# Swaps in a minibinder against ZapA

The target was cell division protein ZapA from Bacillota.

Target sequence: MNKTVVKIQGSEYQMVGDTPVEKMHKIAEYVDSEMNMIAEANSKLSTSAVAILTSLNIADLLFECSEENERLLAQVKEISENSSCDEKKYSELEDIISQNRIELEKKNAEISNLEIRMQELMGIINDKKKEILELKNSDKKSEAFIELEKKLAEAEKKAEESEKLASEFQNRAYEIQMKYEAK

Starting binder: MMDFFFYPVDLRSPEEKLEWLQAFLYALEFQLERLRRNGPGPYPPDAPERLAKLIPELREYIEEEARKARS

The predicted pose of the binder on its target:
């Protein structure tokens, strides 16, 4: 419990409580100053009329401060809600980014597998070309030669289809990457 | 909200001091009841808690002053 003596309108009062002594003096000095200003401005007023006017002024300031405090608290709430909403949007974007990275990895794996298949088919084509050349150097024109040319054409067609699919996946991966990097 | 009580230092008798302090206590008790019933309004949200702490301290001070006045 803090204790101090203050003077208001020439009378001394003992103040007792948990309020810091410095604040007790500020309160007393404010009230005394307001009463003096009103008494000087309106010299015909009784002491009780001065006290009533001082009380009304303080009450008016109290309600103005209370209204401003409510307005400021509403602003803090709005800012807090926008910050929470921004955090939710950021989290959702992180999820989208993670999903896109997984999809890109899958597409890249598919491209790699198609490239391996293309190399295998090109190897088969080259082996069949060598076999055809060897058959042409023999004096035999046979059904085997015709059948090998048929198989060569089928292998070449499959290689072209695989190359087209790889290009399509590369284009889709590029489009996903551009959406990720576009702000 | 008010975390202090006060009284004039130039009161002429212990009876006048006790009358002042008892009137002050009544006003604090009335204010606490009003804040609990109607909410704090323009006062800090913890005003009822602060008054509930001050009121027993003032009662104890009044009782001690009343004992001194009887001696």
């Amino acid at each position: 419990m803090n204790k101090t003596v203050v003077k208001i309108q020439g009378s001394e009062y003992q103040m007792v409580g948990d309020t810091p002594v410095e604040k007790m003096h500020k309160i007393a000095e404010y009230v005394d100053s307001e009463m003096n200003m009103i008494a000087e401005a309106n010299s015909k007023l009784s002491t009780s009329a001065v006290a009533i006017l001082t009380s009304l002024n303080i009450a008016d300031l109290l309600f103005e401060c209370s209204e401003e405090n409510e307005r400021l608290l509403a602003q803090v709430k709005e800012i807090s809600e926008n910050s929470s909403c921004d955090e939710k949007k950021y989290s959702e974007l992180e999820d989208i980014i993670s999903q896109n990275r997984i999809e890109l990895e899958k597409k890249n794996a598919e491209i790699s597998n198609l490239e391996i298949r293309m190399q295998e088919l090109m190897g088969i084509i080259n082996d069949k070309k060598k076999e055809i050349l060897e058959l042409k150097n023999s004096d035999k024109k046979s059904e085997a030669f015709i059948e090998l040319e048929k198989k060569l054409a089928e292998a070449e067609k499959k290689a072209e289809e695989s190359e087209k699919l790889a290009s399509e996946f590369q284009n889709r991966a590029y489009e996903i990457q551009m959406k990720y990097e576009a702000k | 909200m008010m975390d202090f009580f006060f009284y004039p230092v130039d009161l002429r008798s212990p009876e006048e001091k006790l009358e002042w302090l008892q009137a002050f206590l009544y006003a604090l008790e009335f204010q606490l009841e009003r804040l609990r019933r109607n909410g704090p309004g323009p006062y800090p949200p913890d005003a009822p808690e602060r008054l509930a702490k001050l009121i027993p301290e003032l009662r104890e001070y009044i009782e001690e002053e009343a004992r001194k006045a009887r001696s």

All structures and binding outcomes described here were computed by a model, and none was measured.

Round 1. The swaps were Y7H, V9K and G41I. Binder Tyr7 had lain against target Gln14, their backbones hydrogen-bonded. Binder Val9 had a backbone bond to target Glu12 and nestled among Val5, Glu12, Tyr13 and Gln14, while Gly41 grazed target Ser66. Predicted affinity was far lower, and the starting design remained the running best. The backbone bonds survived, but His7 lost its packing, Lys9 reached only target Val5 and Glu12, and Ile41 found no lasting contact. Backbone pairing probably needed side-chain packing to support it.

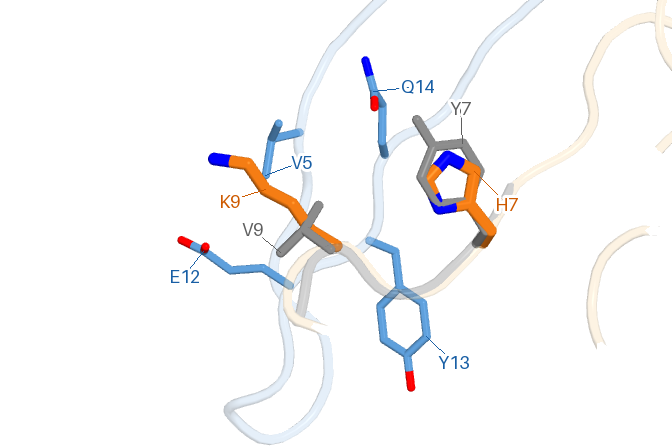
V9K and Y7H beside target Val5, Glu12, Tyr13 and Gln14, with old side chains gray, new ones orange and target residues blue. In every panel, a dashed line is a polar contact in that particular model; the text counts only contacts that most of the models share.

Round 2. F4M was paired with E57I. Phe4, on the binder's strand, had rested on target Met15 and Ile27. Glu57, on its second helix, had touched target Met1 and sat near the like charge of target Asp18. Predicted affinity was about the same, and neither swap was kept. Met4 met target Met15 and Met24, and Ile57 still touched Met1. A long, flexible hydrophobic chain seemed able to replace the ring, although removing the charge could have masked a cost.

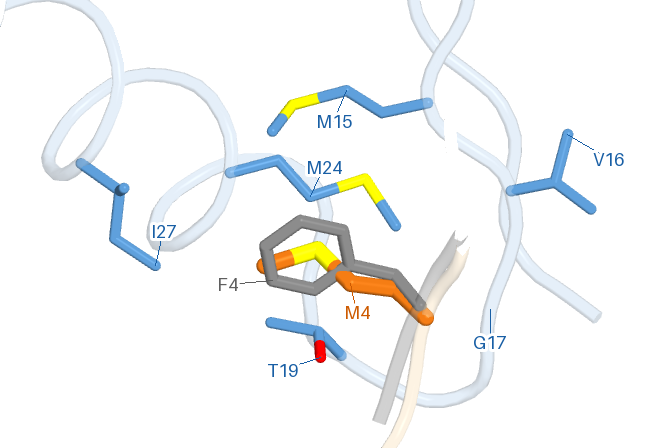
F4M among target Met15, Met24 and Ile27.

Round 3. F4Y and E57W revisited the same positions, where binder Phe4 had contacted target Met15 and Ile27, and Glu57 target Met1. The predicted effect was neutral, leaving the running best in place. Tyr4 kept the phenylalanine's partners, suggesting that the site had room for a hydroxyl. Trp57 spread over target Met1 and Val16 without evident benefit.

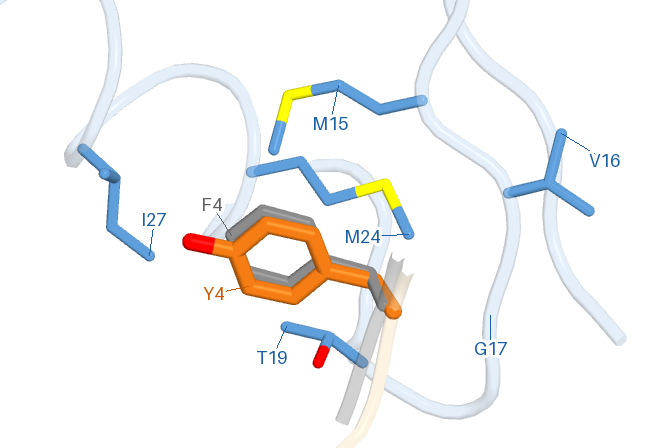
F4Y with target Met15, Met24 and Ile27.

Round 4. This round combined D3N, F5N and Y7R. Binder Asp3, Phe5 and Tyr7 had made backbone hydrogen bonds to target Asp18, Val16 and Gln14, respectively, with the phenylalanine also covering target Met1 and Val16, and the tyrosine Gln14. The variant was predicted to bind far more weakly and was dropped. It could not be placed reliably on the target, so its contacts were unknown. Exchanging both rings for polar chains plausibly stripped away the packing around the paired strands.

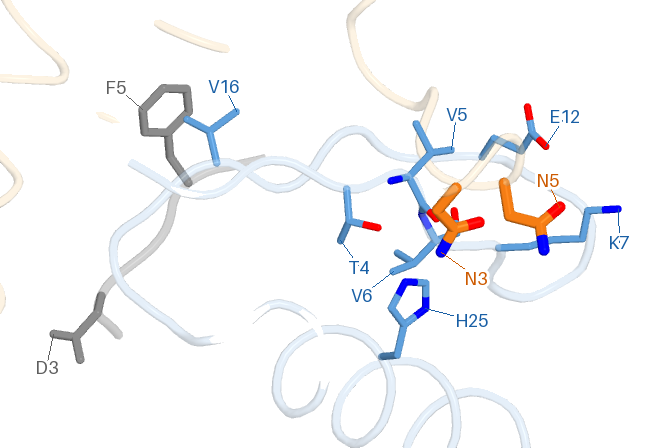
F5N and D3N laid onto the running best's pose, with target Val5, Glu12 and Val16.

Round 5. Next came D3E, F5R and W20H. Binder Asp3 had bonded to the backbone of target Asp18, Phe5 had leaned on target Met1 and Val16, and Trp20 in the first helix had no stable target contact. The predicted effect was strongly negative, and the swaps were discarded. No dependable binding arrangement emerged. A charged arginine may have suited the hydrophobic patch poorly, but its effect could not be separated from the others.

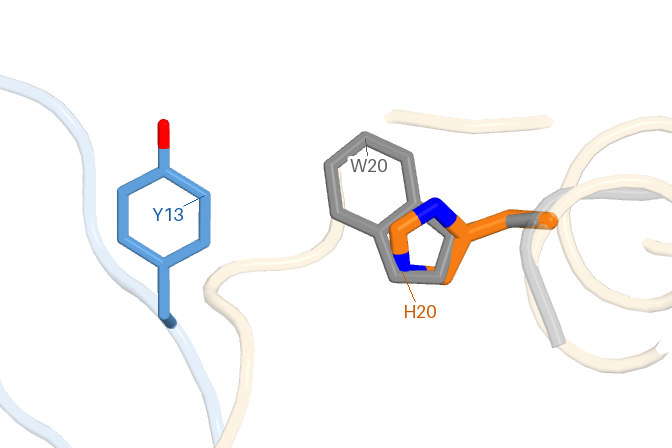
W20H near target Tyr13, superimposed on the running best's pose.

Round 6. P8N and G41D replaced binder Pro8, which had sat against target Tyr13, and Gly41, which had just brushed target Ser66. This was a poorer predicted binder and was set aside. The binder shifted, with Asn8 still on target Tyr13 and binder Trp20 joining it. Asp41 hydrogen-bonded to target Ser66 but approached the like charge of target Glu70. That repulsion, or the loss of proline's rigidity, may have outweighed the new contacts.

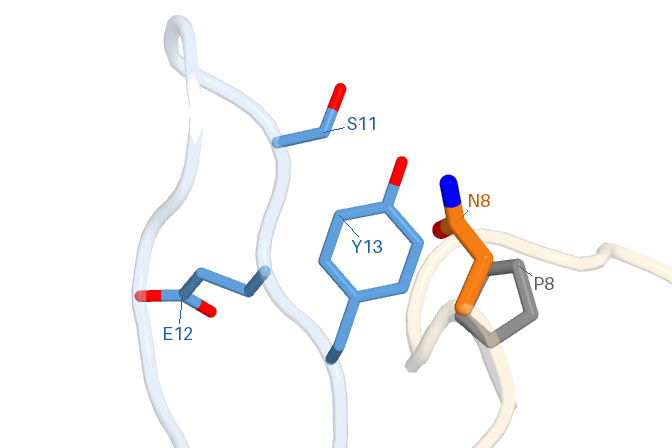
P8N alongside target Ser11, Glu12 and Tyr13.

Round 7. The swaps were F4Q and V9A. Binder Phe4 had covered target Met15 and Ile27, while Val9 had fitted against target Val5 and Glu12 through Gln14. Predicted affinity was much lower, so the running best stood. The variant's position on the target was uncertain. A polar glutamine and a short alanine probably weakened hydrophobic packing at both ends of the binder's strand.

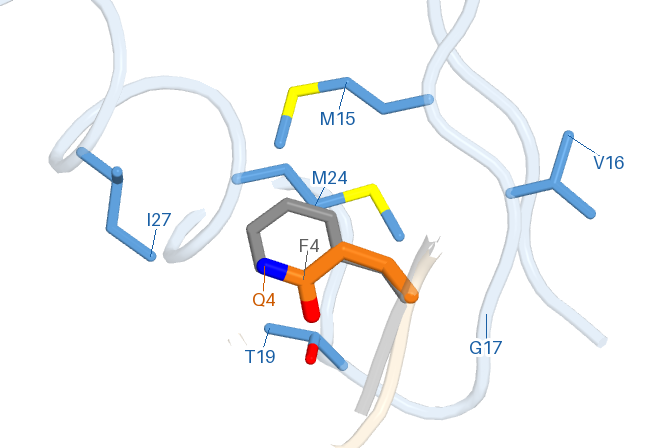
F4Q overlaid on the running best's pose, near target Met15, Met24 and Ile27.

Round 8. D3E accompanied F4L. Binder Asp3 had paired with the backbone of target Asp18, and Phe4 had touched target Met15 and Ile27. The result was a far poorer predicted binder, which was not kept. There was no trustworthy pose to explain it. Leucine preserved hydrophobic character, so either shape and reach mattered at position 4 or the longer acid at position 3 carried the cost.

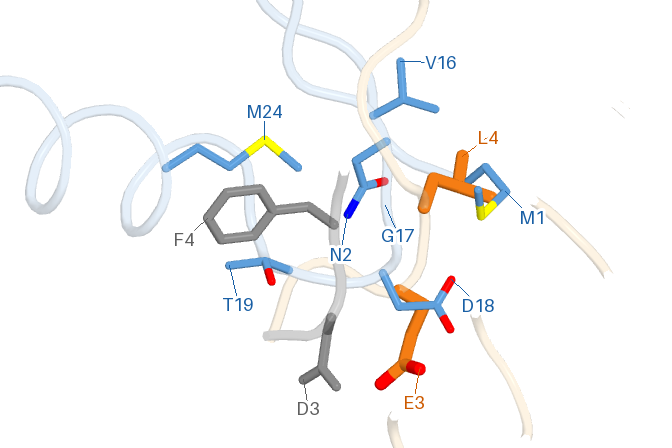
F4L and D3E placed on the running best's pose, with target Val16, Asp18 and Met24.

Round 9. D3E, F5Y and Y7N changed the binder residues whose backbones had bonded to target Asp18, Val16 and Gln14. Phe5 had also packed against target Met1 and Val16, and Tyr7 against Gln14. The variant was predicted to bind much more weakly and was abandoned. Its placement was unresolved. Although position 5 stayed aromatic, the added hydroxyl, the lost ring at position 7 or the longer acid at position 3 could each have contributed.

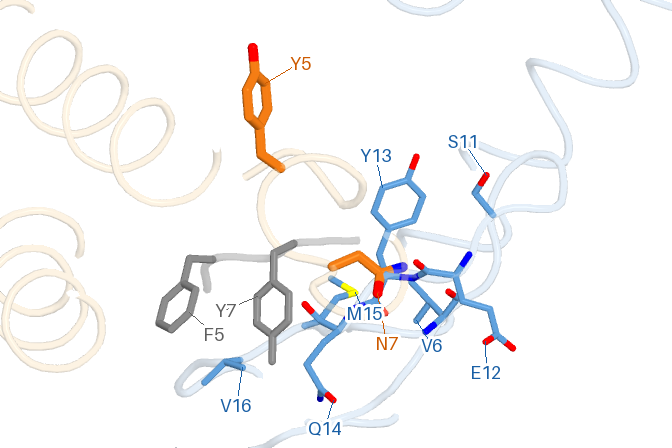
F5Y and Y7N mapped onto the running best's pose, along target Tyr13 through Val16.

Round 10. This round introduced F6M, G41R and P42I. Binder Phe6 had lain on target Tyr13 and Met15, Gly41 had skimmed target Ser66, and Pro42 had rested on the target's helical Leu62 and Phe63. Predicted affinity hardly moved, and nothing was carried forward. Met6 retained the ring's partners, Arg41 made no persistent contact, and Ile42 touched target Leu62, Phe63 and Ser66. Positions 6 and 42 appeared to accept other nonpolar shapes.

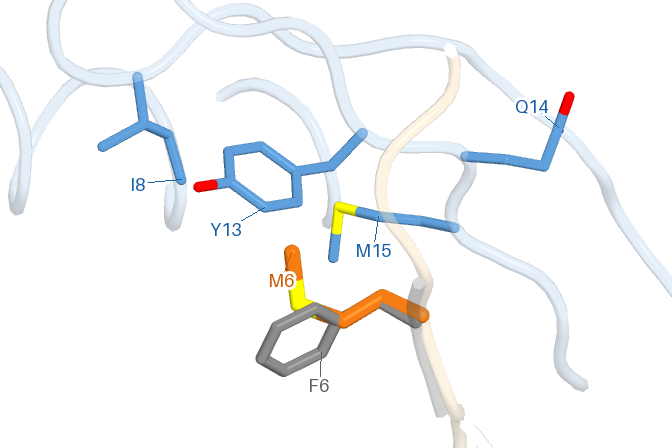
F6M next to target Tyr13 and Met15.

Round 11. D3K and F4T replaced binder Asp3, the backbone partner of target Asp18, and Phe4, which had contacted target Met15 and Ile27. The predicted effect was large and negative, and the running best was unchanged. No convincing complex was found. Small, polar threonine probably could not cover the hydrophobic patch, though the charge reversal at position 3 might also have mattered.

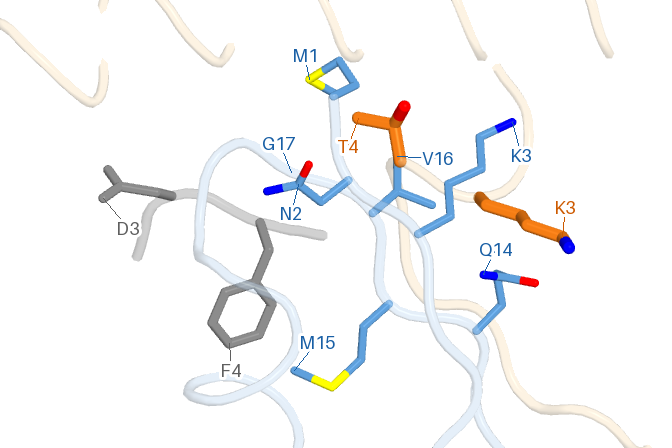
D3K and F4T laid onto the running best's pose, near target Met1, Met15 and Val16.

Round 12. The swaps were P42L, D46G and R59K. Binder Pro42 had touched target Leu62 and Phe63, whereas Asp46 and Arg59 had no regular contact with the target. The variant was predicted to bind about as tightly and was not adopted. Leu42 kept the same partners, and Gly46 and Lys59 stayed out of the interface. This patch apparently needed no particular feature of the proline ring.

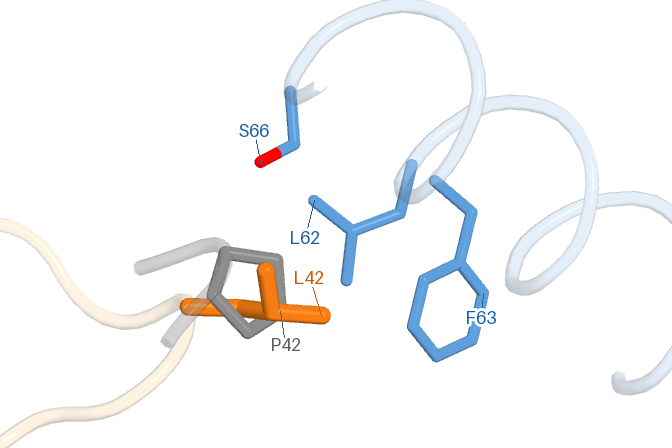
P42L beside target Leu62, Phe63 and Ser66.

Round 13. F4V and F5I exchanged adjacent binder rings. Phe4 had sat on target Met15 and Ile27, and Phe5 on target Met1 and Val16, with a backbone bond to the latter. Predicted affinity was far lower, and both swaps were rejected. The model gave no reliable placement. Valine and isoleucine are hydrophobic and generally favor strands, so the loss suggested that side-chain size or shape mattered at one or both positions.

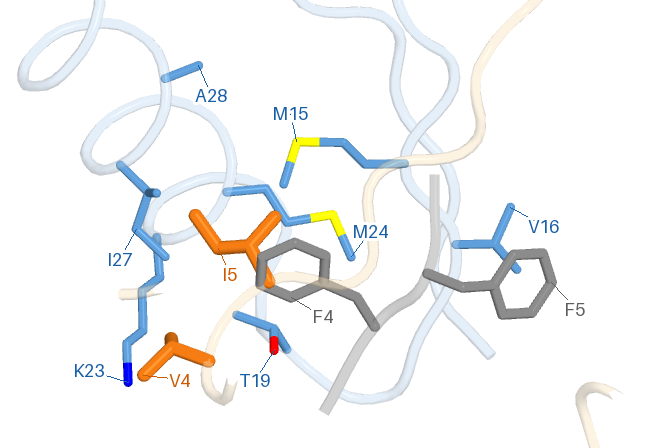
F4V and F5I superimposed on the running best's pose, with target Met15, Val16 and Ile27.

Round 14. Y43L was combined with E57Q. Tyr43, in a binder loop, had made no lasting target contact, and Glu57 had touched target Met1 close to the negative charge of target Asp18. The variant was predicted to bind more tightly and became the running best. Leu43 now lay against target Leu62, while Gln57 kept the Met1 contact without the repulsion. Either could have helped. Removing that charge had brought no net gain in rounds 2 and 3, which hinted at a role for Leu43 or for glutamine specifically, but neither swap was tested alone.

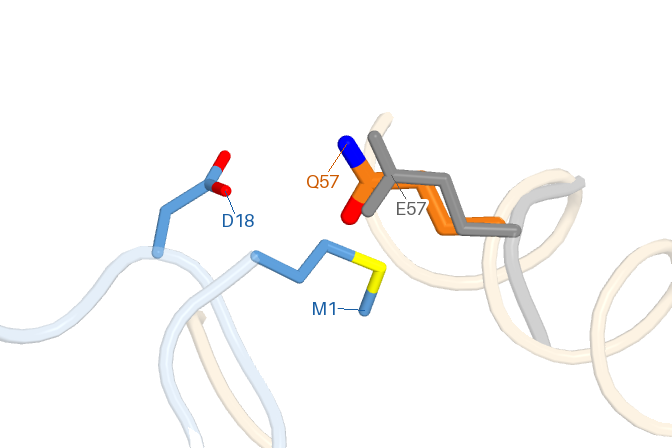
E57Q with target Met1 and Asp18.

Round 15. F6A, K17L and F24Q were added to the design carrying Leu43 and Gln57. Binder Phe6 had contacted target Tyr13 and Met15, while Lys17 and Phe24, in the binder's first helix, had no steady partners on the target. The predicted effect was positive, making this the running best. Ala6 touched only target Met15, and Leu17 and Gln24 remained off the interface. Elsewhere, binder Tyr61 gained a contact with target Val16, and binder Phe5 lost its contact with target Met1. These changes did not clearly explain the gain, which might have reflected repacking within the binder.

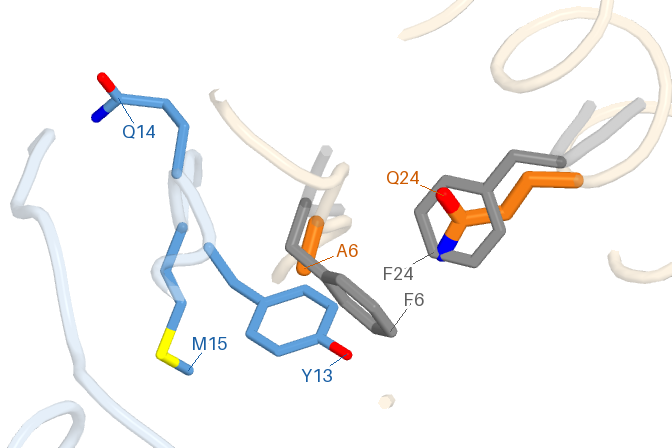
F6A and F24Q with target Tyr13, Gln14 and Met15.

Round 16. The swaps were D3Q and Q57Y. In the running best, binder Asp3 had its backbone bond to target Asp18, and Gln57 touched target Met1 and by now also hydrogen-bonded to Asp18. Predicted affinity was lower, and neither swap was kept. Gln3 preserved the backbone bond, while Tyr57 lay on target Met1 and Val16 but made no bond to Asp18. Losing that polar contact may have cost more than the packing returned, though an effect of replacing Asp3 remained possible.

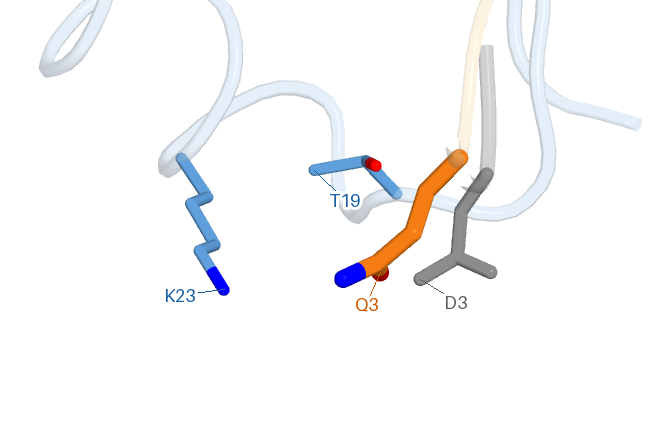
D3Q with target Thr19 and Lys23.

The overall best was the round 15 design, carrying F6A, K17L, F24Q, Y43L and E57Q. It was a far better predicted binder than the starting design, and its interface was modelled with confidence.

Final binder: MMDFFAYPVDLRSPEELLEWLQAQLYALEFQLERLRRNGPGPLPPDAPERLAKLIPQLREYIEEEARKARS

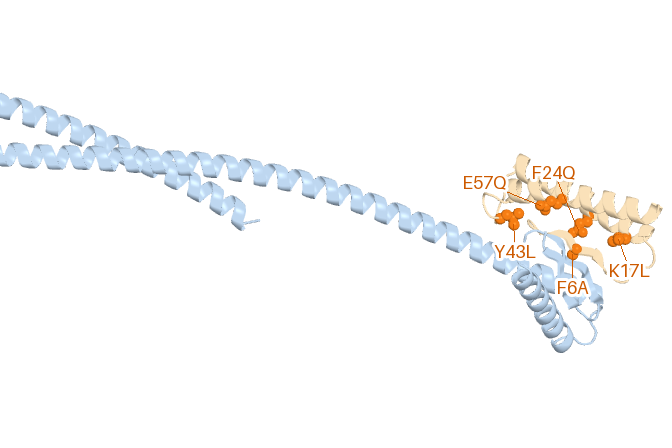
The whole final complex, with the target pale blue, the binder pale orange and side chains that differ from the start as orange spheres.

The predictions favored a binder whose residues 3 to 9 ran alongside target Glu12 through Asp18, held by backbone hydrogen bonds from positions 3, 5, 7 and 9 and supported by packing. Position 4, over target Met15, suited a large or long, mostly nonpolar side chain: Phe, Tyr or Met. The favored designs also kept Asp3, Phe5 on target Val16, Tyr7 on target Gln14, Pro8 on target Tyr13 and Val9 near target Val5. Position 6 did not need a ring, accepting Met or Ala.

Away from the strand, the predictions favored nonpolar residues on target Leu62 and Phe63, with Pro, Ile or Leu at binder position 42 and Leu at 43. Near target Asp18, the best design offered a salt bridge from Lys53 and a neutral hydrogen-bonding partner in Gln57, while its Tyr61 covered target Val16.

The predictions disfavored variants with Gln, Leu, Thr or Val at binder position 4, any tested replacement at positions 3, 5, 7, 8 or 9, or an acid at position 41 near target Glu70. Every swap was made in combination with others, so these preferences remained inferences about the individual positions.